# Shaping a minibinder against spermidine/spermine N(1)-acetyltransferase

The starting design was a 67-residue, three-helix minibinder modeled against spermidine/spermine N(1)-acetyltransferase from Limosilactobacillus.

Target sequence: MKITPELVTTDPASMRVLQQLARETFKATFDANTPPDEMAAFLKEYYTTESMEAELTDPNTATYFFKNEEGEVVGFLKLSWKDAQTEPDYPDAMELQRIYLRVKYQGHHLGRQIMDFAMQEAKKSGVPRVWLGVWEHNYPAQKIYGRYGFKRVSQHTFMVGDDPQTDFILMKDMTEED

Starting binder sequence: MSEKLEELIRELIREILEVAAKGRASKRAIREVLEEFSEKALQTEDEEDRKAFRRFLKAIYRQFFSP

Predicted starting complex, target first:
Amino acid sequence: MKITPELVTTDPASMRVLQQLARETFKATFDANTPPDEMAAFLKEYYTTESMEAELTDPNTATYFFKNEEGEVVGFLKLSWKDAQTEPDYPDAMELQRIYLRVKYQGHHLGRQIMDFAMQEAKKSGVPRVWLGVWEHNYPAQKIYGRYGFKRVSQHTFMVGDDPQTDFILMKDMTEED
Amino acid sequence: MSEKLEELIRELIREILEVAAKGRASKRAIREVLEEFSEKALQTEDEEDRKAFRRFLKAIYRQFFSP
């Protein structure tokens, strides 16, 4: 399946699709043990038109839909730079902030097309480094990132009771050839 | 679900929304909220409530830290 990137703009139809996808990722994360009224309130308030417009007009962010040949949006990619990044430690880098594929379209082939596009955008922007966070047990994603030259440079660990939740910070040096 | 657990979940959701309301969530800000509520979970005496709240914390963590 071939997918094509499309920059998300502030036109109402595009923002509606982006809001639906963002809410879909959140709803898919929570299960039946979440109180229904609180989940409904959260989903309604999570990603407002105002907050989407602020993000989409921020020159330090870029969001892309990926569409298949039938025009269906199969996922999105969010890139950020400078003060729009989620961690302050890498001010001259580009962050791969969010990579989402809808459940129906999840697979390694589509991930490579998204990553190829992200690397093209990094090269065009001239950043010396690209970074991302990844869960320590997301082994499929880590293998893909490793093929693109990302290496672990840091980590964060958060305890849920006695259950550690660790995410790795992976970094790619853009001055090196793959 | 106990009333204490429901109140704790409502409080967590409110704080996450406050941090993430602008559509751009700082991972540090989300992590700090989760750490605060992880400590509150340790004070939850009912075992089933504690397990349920921990599952909820992990789900939020996955949402914001798993691209």

All structures and effects on binding described here were computed, and none has been checked by experiment.

Helix 1 laid Ile13, Ile16, Leu17 and Ala20 along the target helix bearing Glu38, Phe42, Glu45 and Tyr46. After a short loop, helix 2 ran from the target's Thr86 and Glu87 to a strand carrying Phe158, Met159 and Val160. Helix 3 met that Val160 with Arg54, Leu57 and Lys58, and also rested against the target's Phe26, Phe30 and Trp135. The binder ended in a short tail, with Pro67 against the target's Gly133.

Each variant was made from and compared with the baseline, meaning the best design up to that point.

## The tail and the loop after helix 1

S66R, in the binder's tail, was predicted to leave binding about the same. Ser66 had only grazed the target, whereas arginine lay against the target's Trp135, hydrogen-bonded to Gln165 and formed a salt bridge with Asp167. Among other changes, however, the binder's Arg62 lost Trp135 and its Arg10 lost the target's Glu38. Gains and losses may have canceled, and the edit was not kept.

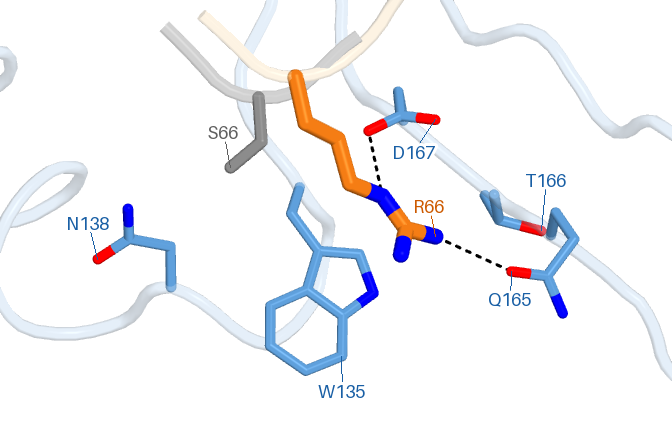
S66R, with the old side chain in gray, the new one in orange, and target residues including Trp135, Gln165 and Asp167 in blue. Each close-up shows one of several predicted models, with close polar atoms joined by dashes; the description keeps to bonds found in a majority of the models.

K22M, in the loop after helix 1, made no clear difference to predicted binding. Neither lysine nor methionine held a consistent contact with the target, so the new hydrophobic side chain apparently had nothing to bury itself against. Lys22 stayed.

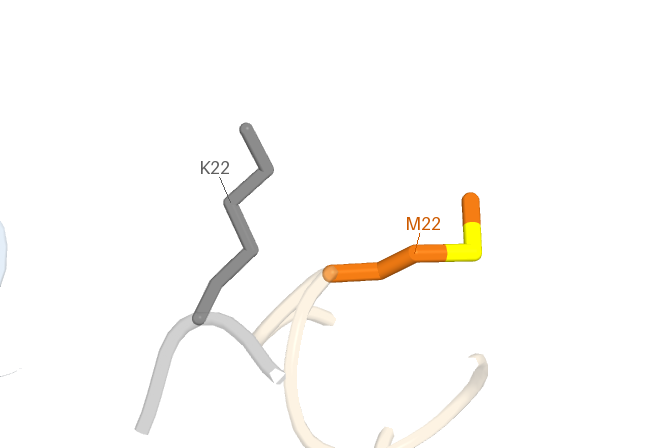
K22M, with the old binder overlaid on the new pose and no target residue near enough to draw.

## Contacts with the target's Phe158 and Phe30

On helix 2, E35Y was predicted neither to boost nor to diminish binding. Glu35 had rested against the target's Phe158, but tyrosine only brushed that ring, and the binder's Ser38 lost its hydrogen bond to the target's Met159 backbone. Neighboring aromatic rings need suitable geometry to pack together, which this pair seemed to lack. The edit was dropped.

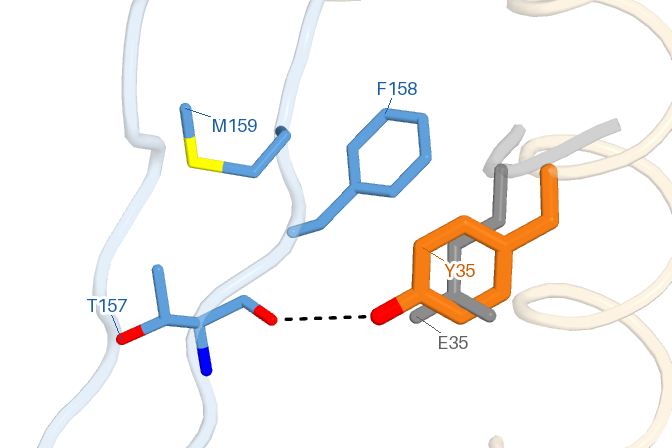
E35Y beside the target's Thr157, Phe158 and Met159.

The adjacent edit L34F also left predicted binding essentially unchanged. Leucine and phenylalanine both lay against the target's Phe158, suggesting that the smaller residue already supplied the useful hydrophobic contact. The binder's Lys27 gained contact with the target's Glu87 and a salt bridge to Glu95, without evident benefit. The baseline kept Leu34.

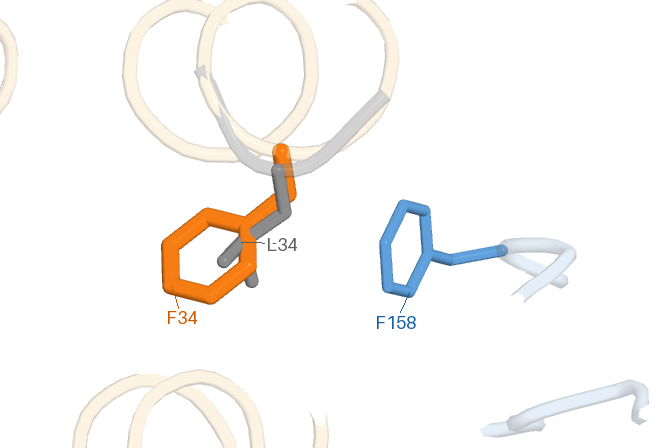
L34F beside the target's Phe158.

With I60L, on helix 3, modeled binding stayed level. Both isomers touched the target's Phe30, so this contact appeared to tolerate a change in side-chain branching when size and hydrophobicity were preserved. Ile60 was retained.

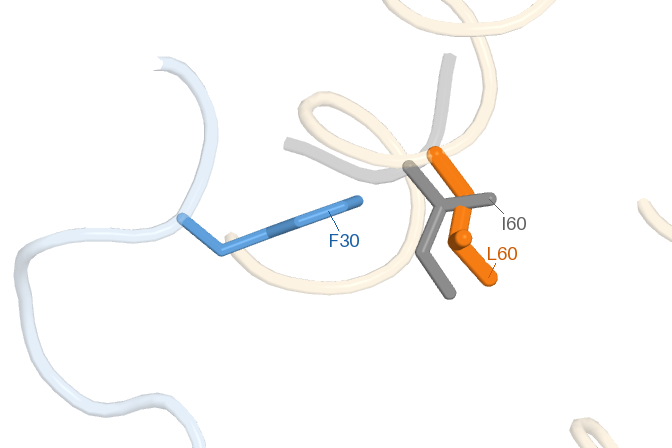
I60L next to the target's Phe30.

## The end of helix 1 and its adjoining loop

R24G removed a loop side chain with little effect on predicted binding. Arginine had leaned on the target's Ala84, and glycine made no lasting contact in its place. The original contact therefore probably contributed little, but with nothing gained, the baseline stood.

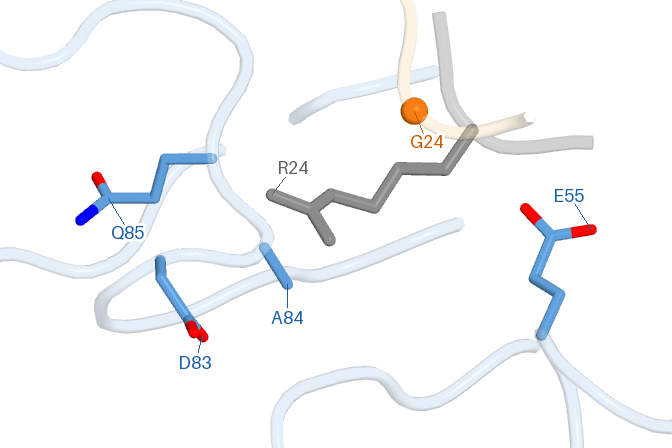
R24G with the target's Glu55, Asp83, Ala84 and Gln85.

In the same loop, the A21K variant was predicted to bind about as well as the baseline. Alanine had made no stable contact, while the longer lysine formed a salt bridge with the target's Glu45. Charged groups give up favorable interactions with water when they pair, which may explain why the bridge brought no net advantage. The edit was set aside.

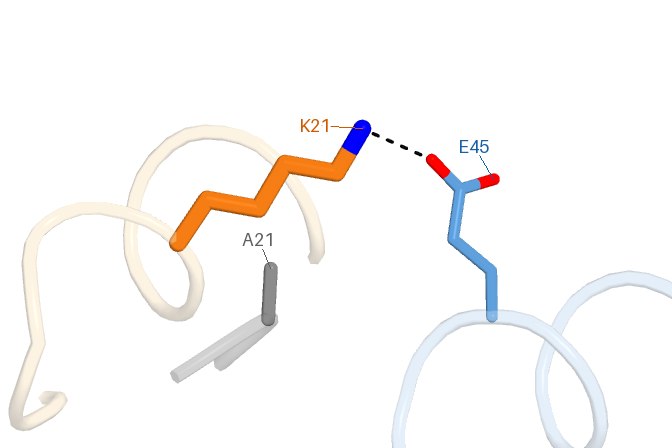
A21K near the target's Glu45.

A25S had no appreciable effect on computed binding. Alanine at this loop position had skimmed the target's Thr86, and serine made only glancing contact with Thr86 and Tyr46, its hydroxyl finding no steady hydrogen bond across the interface. Elsewhere, the binder's Lys27 gained contacts while its Phe64 lost the target's Phe26. Ala25 remained.

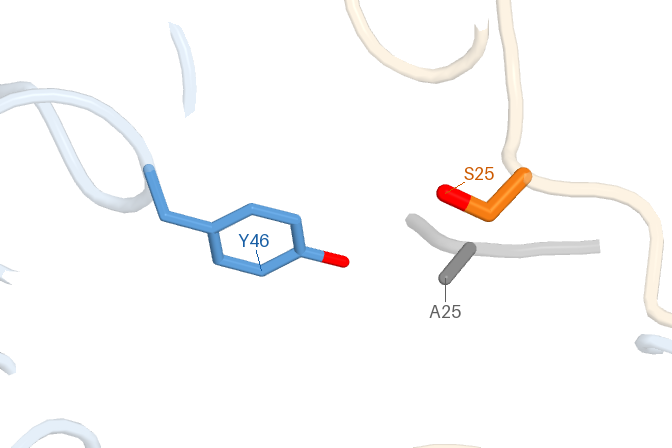
A25S near the target's Tyr46.

Shortening a helix 1 side chain with L17V left predicted binding much as it was. Leucine had touched the target's Phe42, Glu45 and Tyr46, and valine kept all but Phe42. The binder's Ile13 and Ile16 still covered that ring, perhaps making the extra reach of leucine dispensable. Valine was not adopted.

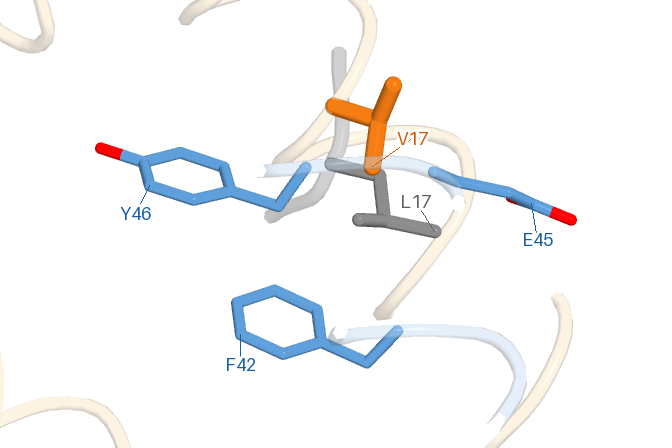
L17V with the target's Phe42, Glu45 and Tyr46.

Back in the loop, K22L was predicted to be neutral for binding. Unlike lysine or methionine, leucine settled against the target's Ser51. A small polar residue offers little hydrophobic surface, which could explain why this variant fared like K22M. It was likewise discarded.

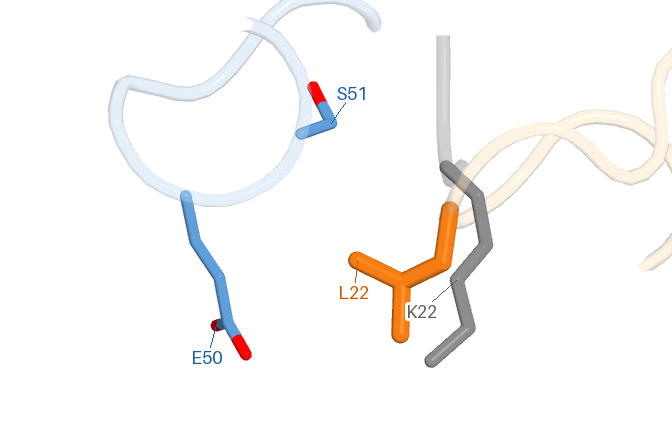
K22L beside the target's Glu50 and Ser51.

Reversing a loop charge with R24E produced no clear change in expected binding. Glutamate gave up the contact with the target's Ala84, while the binder's Lys27 gained a salt bridge to the target's Glu95. Together with R24G, this suggested that the interface depended little on the side chain at binder position 24. Arginine stayed in the baseline.

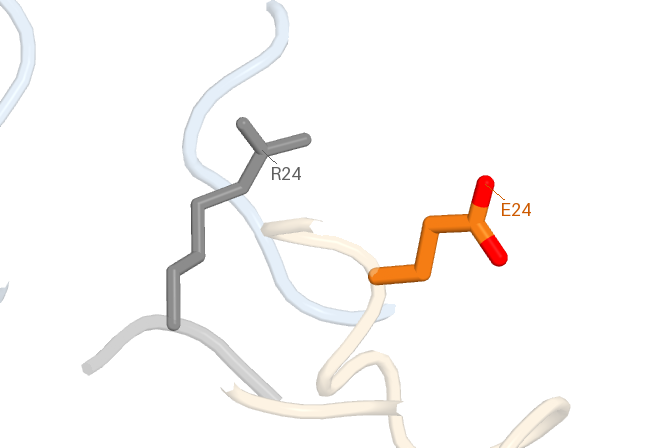
R24E, with the old binder superimposed on the new pose and no target residue close enough to show.

L17R put a charge on helix 1, and predicted binding held steady. Arginine formed a salt bridge with the target's Glu45 but surrendered leucine's contacts with Phe42 and Tyr46. The binder's Ile9 and Ile13 also lost the target's Pro35 and Glu38, respectively. Charge pairing may have compensated for the lost packing, and the starting design remained the baseline.

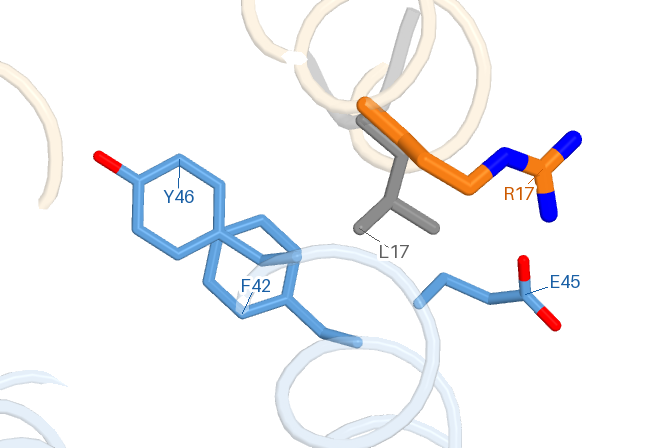
L17R alongside the target's Phe42, Glu45 and Tyr46.

## The C-terminus and the target's strands

P67N, at the binder's C-terminus, was predicted to boost binding. Proline had simply rested against the target's Gly133. Asparagine hydrogen-bonded to the backbone of the target's Leu96 and Ile99, while its own backbone bonded to that of Gly133 and to the target's Asn138. Elsewhere, the binder's Lys27 gained contact with the target's Glu87, and the binder's Tyr61 lost its hydrogen bond to the target's Asp167.

Proline has a constrained backbone, no amide hydrogen and no polar side chain. Asparagine is more flexible and can donate and accept hydrogen bonds, so it probably suited the polar backbone groups of these strands better. Its side chain and backbone may both have contributed. This variant became the baseline.

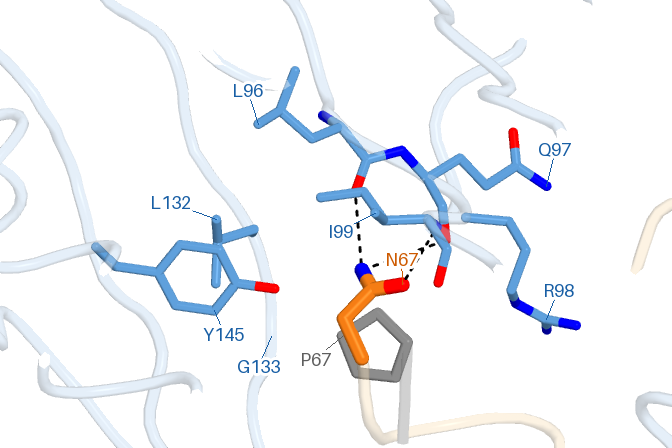
P67N among target residues including Leu96, Gln97, Ile99 and Gly133.

## Around the target's Glu45

Added to the baseline carrying Asn67, A21K left predicted binding about where it stood. Lysine again bridged from the loop to the target's Glu45, which alanine had not engaged, and the binder's Arg28 picked up the target's Pro88. The same result in both backgrounds suggested that this salt bridge was worth little. Ala21 was kept.

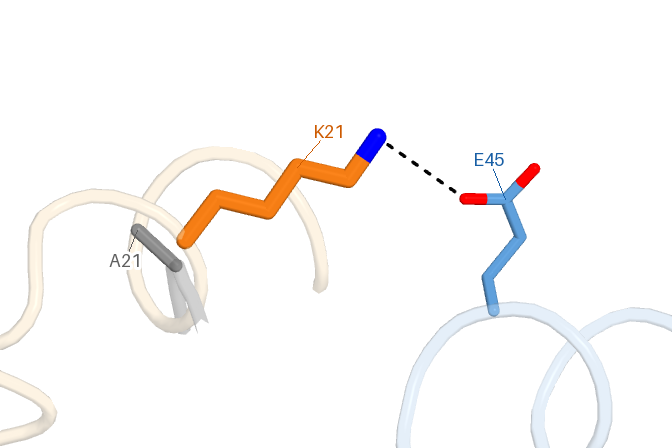
A21K and the target's Glu45.

Repeating L17R on this baseline was predicted neither to boost nor to diminish binding. Arginine once more traded the target's Phe42 and Tyr46 for a salt bridge with Glu45. This time the pose shifted: along helix 1, Ile9 lost the target's Pro35, Arg10 lost the target's Glu38, and Ile13 reached the target's Ala41. Contacts seemed to be redistributed without net gain, and the edit was not carried forward.

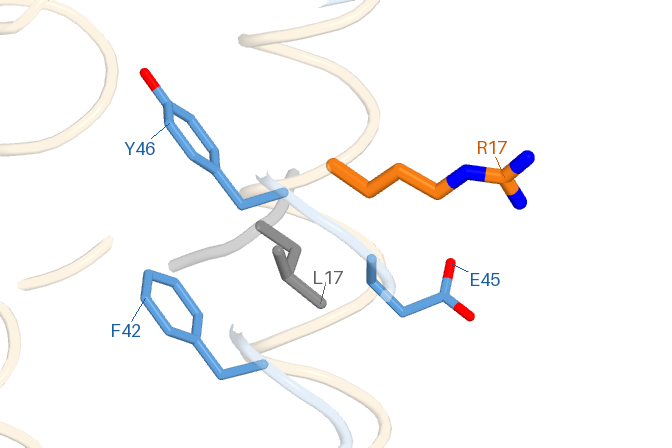
L17R shown with the target's Phe42, Glu45 and Tyr46.

## Helix 3 and the target's Val160

R54F, on helix 3, was predicted to boost binding greatly. Arginine had touched the target's Val160, and phenylalanine covered both Val160 and the adjoining Gly161. A flat, nonpolar ring can lie against valine and the accessible backbone of glycine without burying a charge, which plausibly made it the better match.

Farther away, the binder's Arg31 reached the target's Phe158, and its Lys27 exchanged the target's Glu87 for a salt bridge with Glu95. Helix 1 lost some packing, and its Glu6 approached the target's similarly charged Glu38. These mixed contact changes did not fully explain the size of the improvement. The edit was kept.

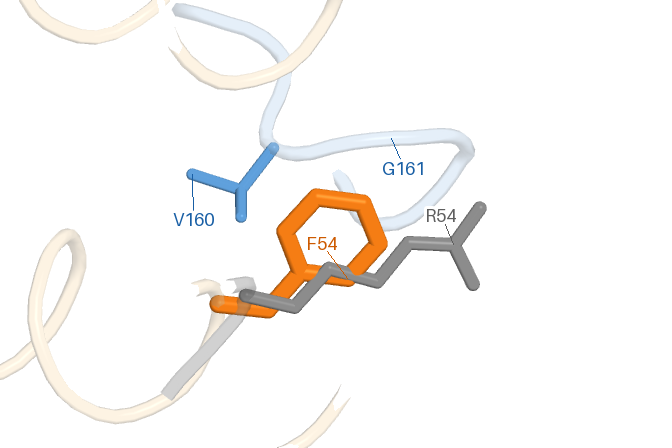
R54F beside the target's Val160 and Gly161.

## The interface as a whole

The best design overall carried P67N and R54F. It had a confidently modeled interface and was predicted to bind far better than the starting design.

Final binder sequence: MSEKLEELIRELIREILEVAAKGRASKRAIREVLEEFSEKALQTEDEEDRKAFFRFLKAIYRQFFSN

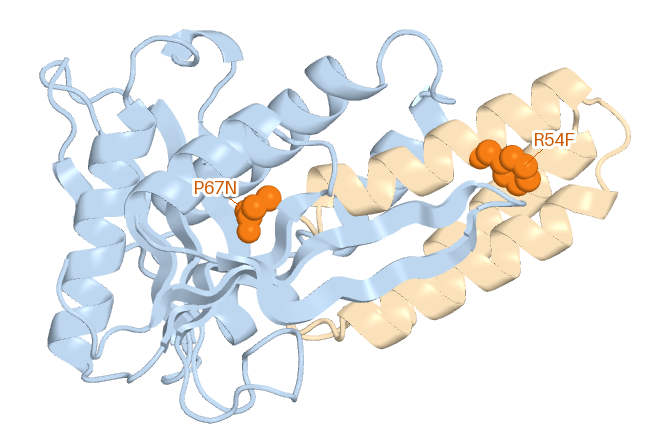
The final complex, with the target in pale blue, the binder in pale orange, and the side chains changed by R54F and P67N as orange spheres.

The predictions favored an aromatic side chain at binder position 54, over the target's Val160 and Gly161, and a small amide at position 67, able to hydrogen-bond with the target's backbone around Leu96, Ile99 and Gly133. Only phenylalanine and asparagine, respectively, were tried as replacements there.

Hydrophobic packing appeared to carry much of the remaining interface. The binder's Ile13, Ile16 and Phe64 met the target's Phe42, its Leu34 and Tyr61 met the target's Phe158, and its Leu57 met the target's Val160. The binder's Lys58, Arg62 and Gln63 added polar links to the target's Asp163, Gln165 and Thr29. Apart from Leu34, these positions were never edited, so their importance was inferred from structure alone.

No edit was predicted to diminish binding clearly, but extra salt bridges from binder positions 17, 21 and 66, aromatic rings at 34 and 35, and other changes in the loop after helix 1 brought no clear gain. The predictions thus favored avoiding proline at 67 and arginine at 54, and offering hydrogen-bond partners to the target's available backbone and nonpolar surface to its nonpolar patches.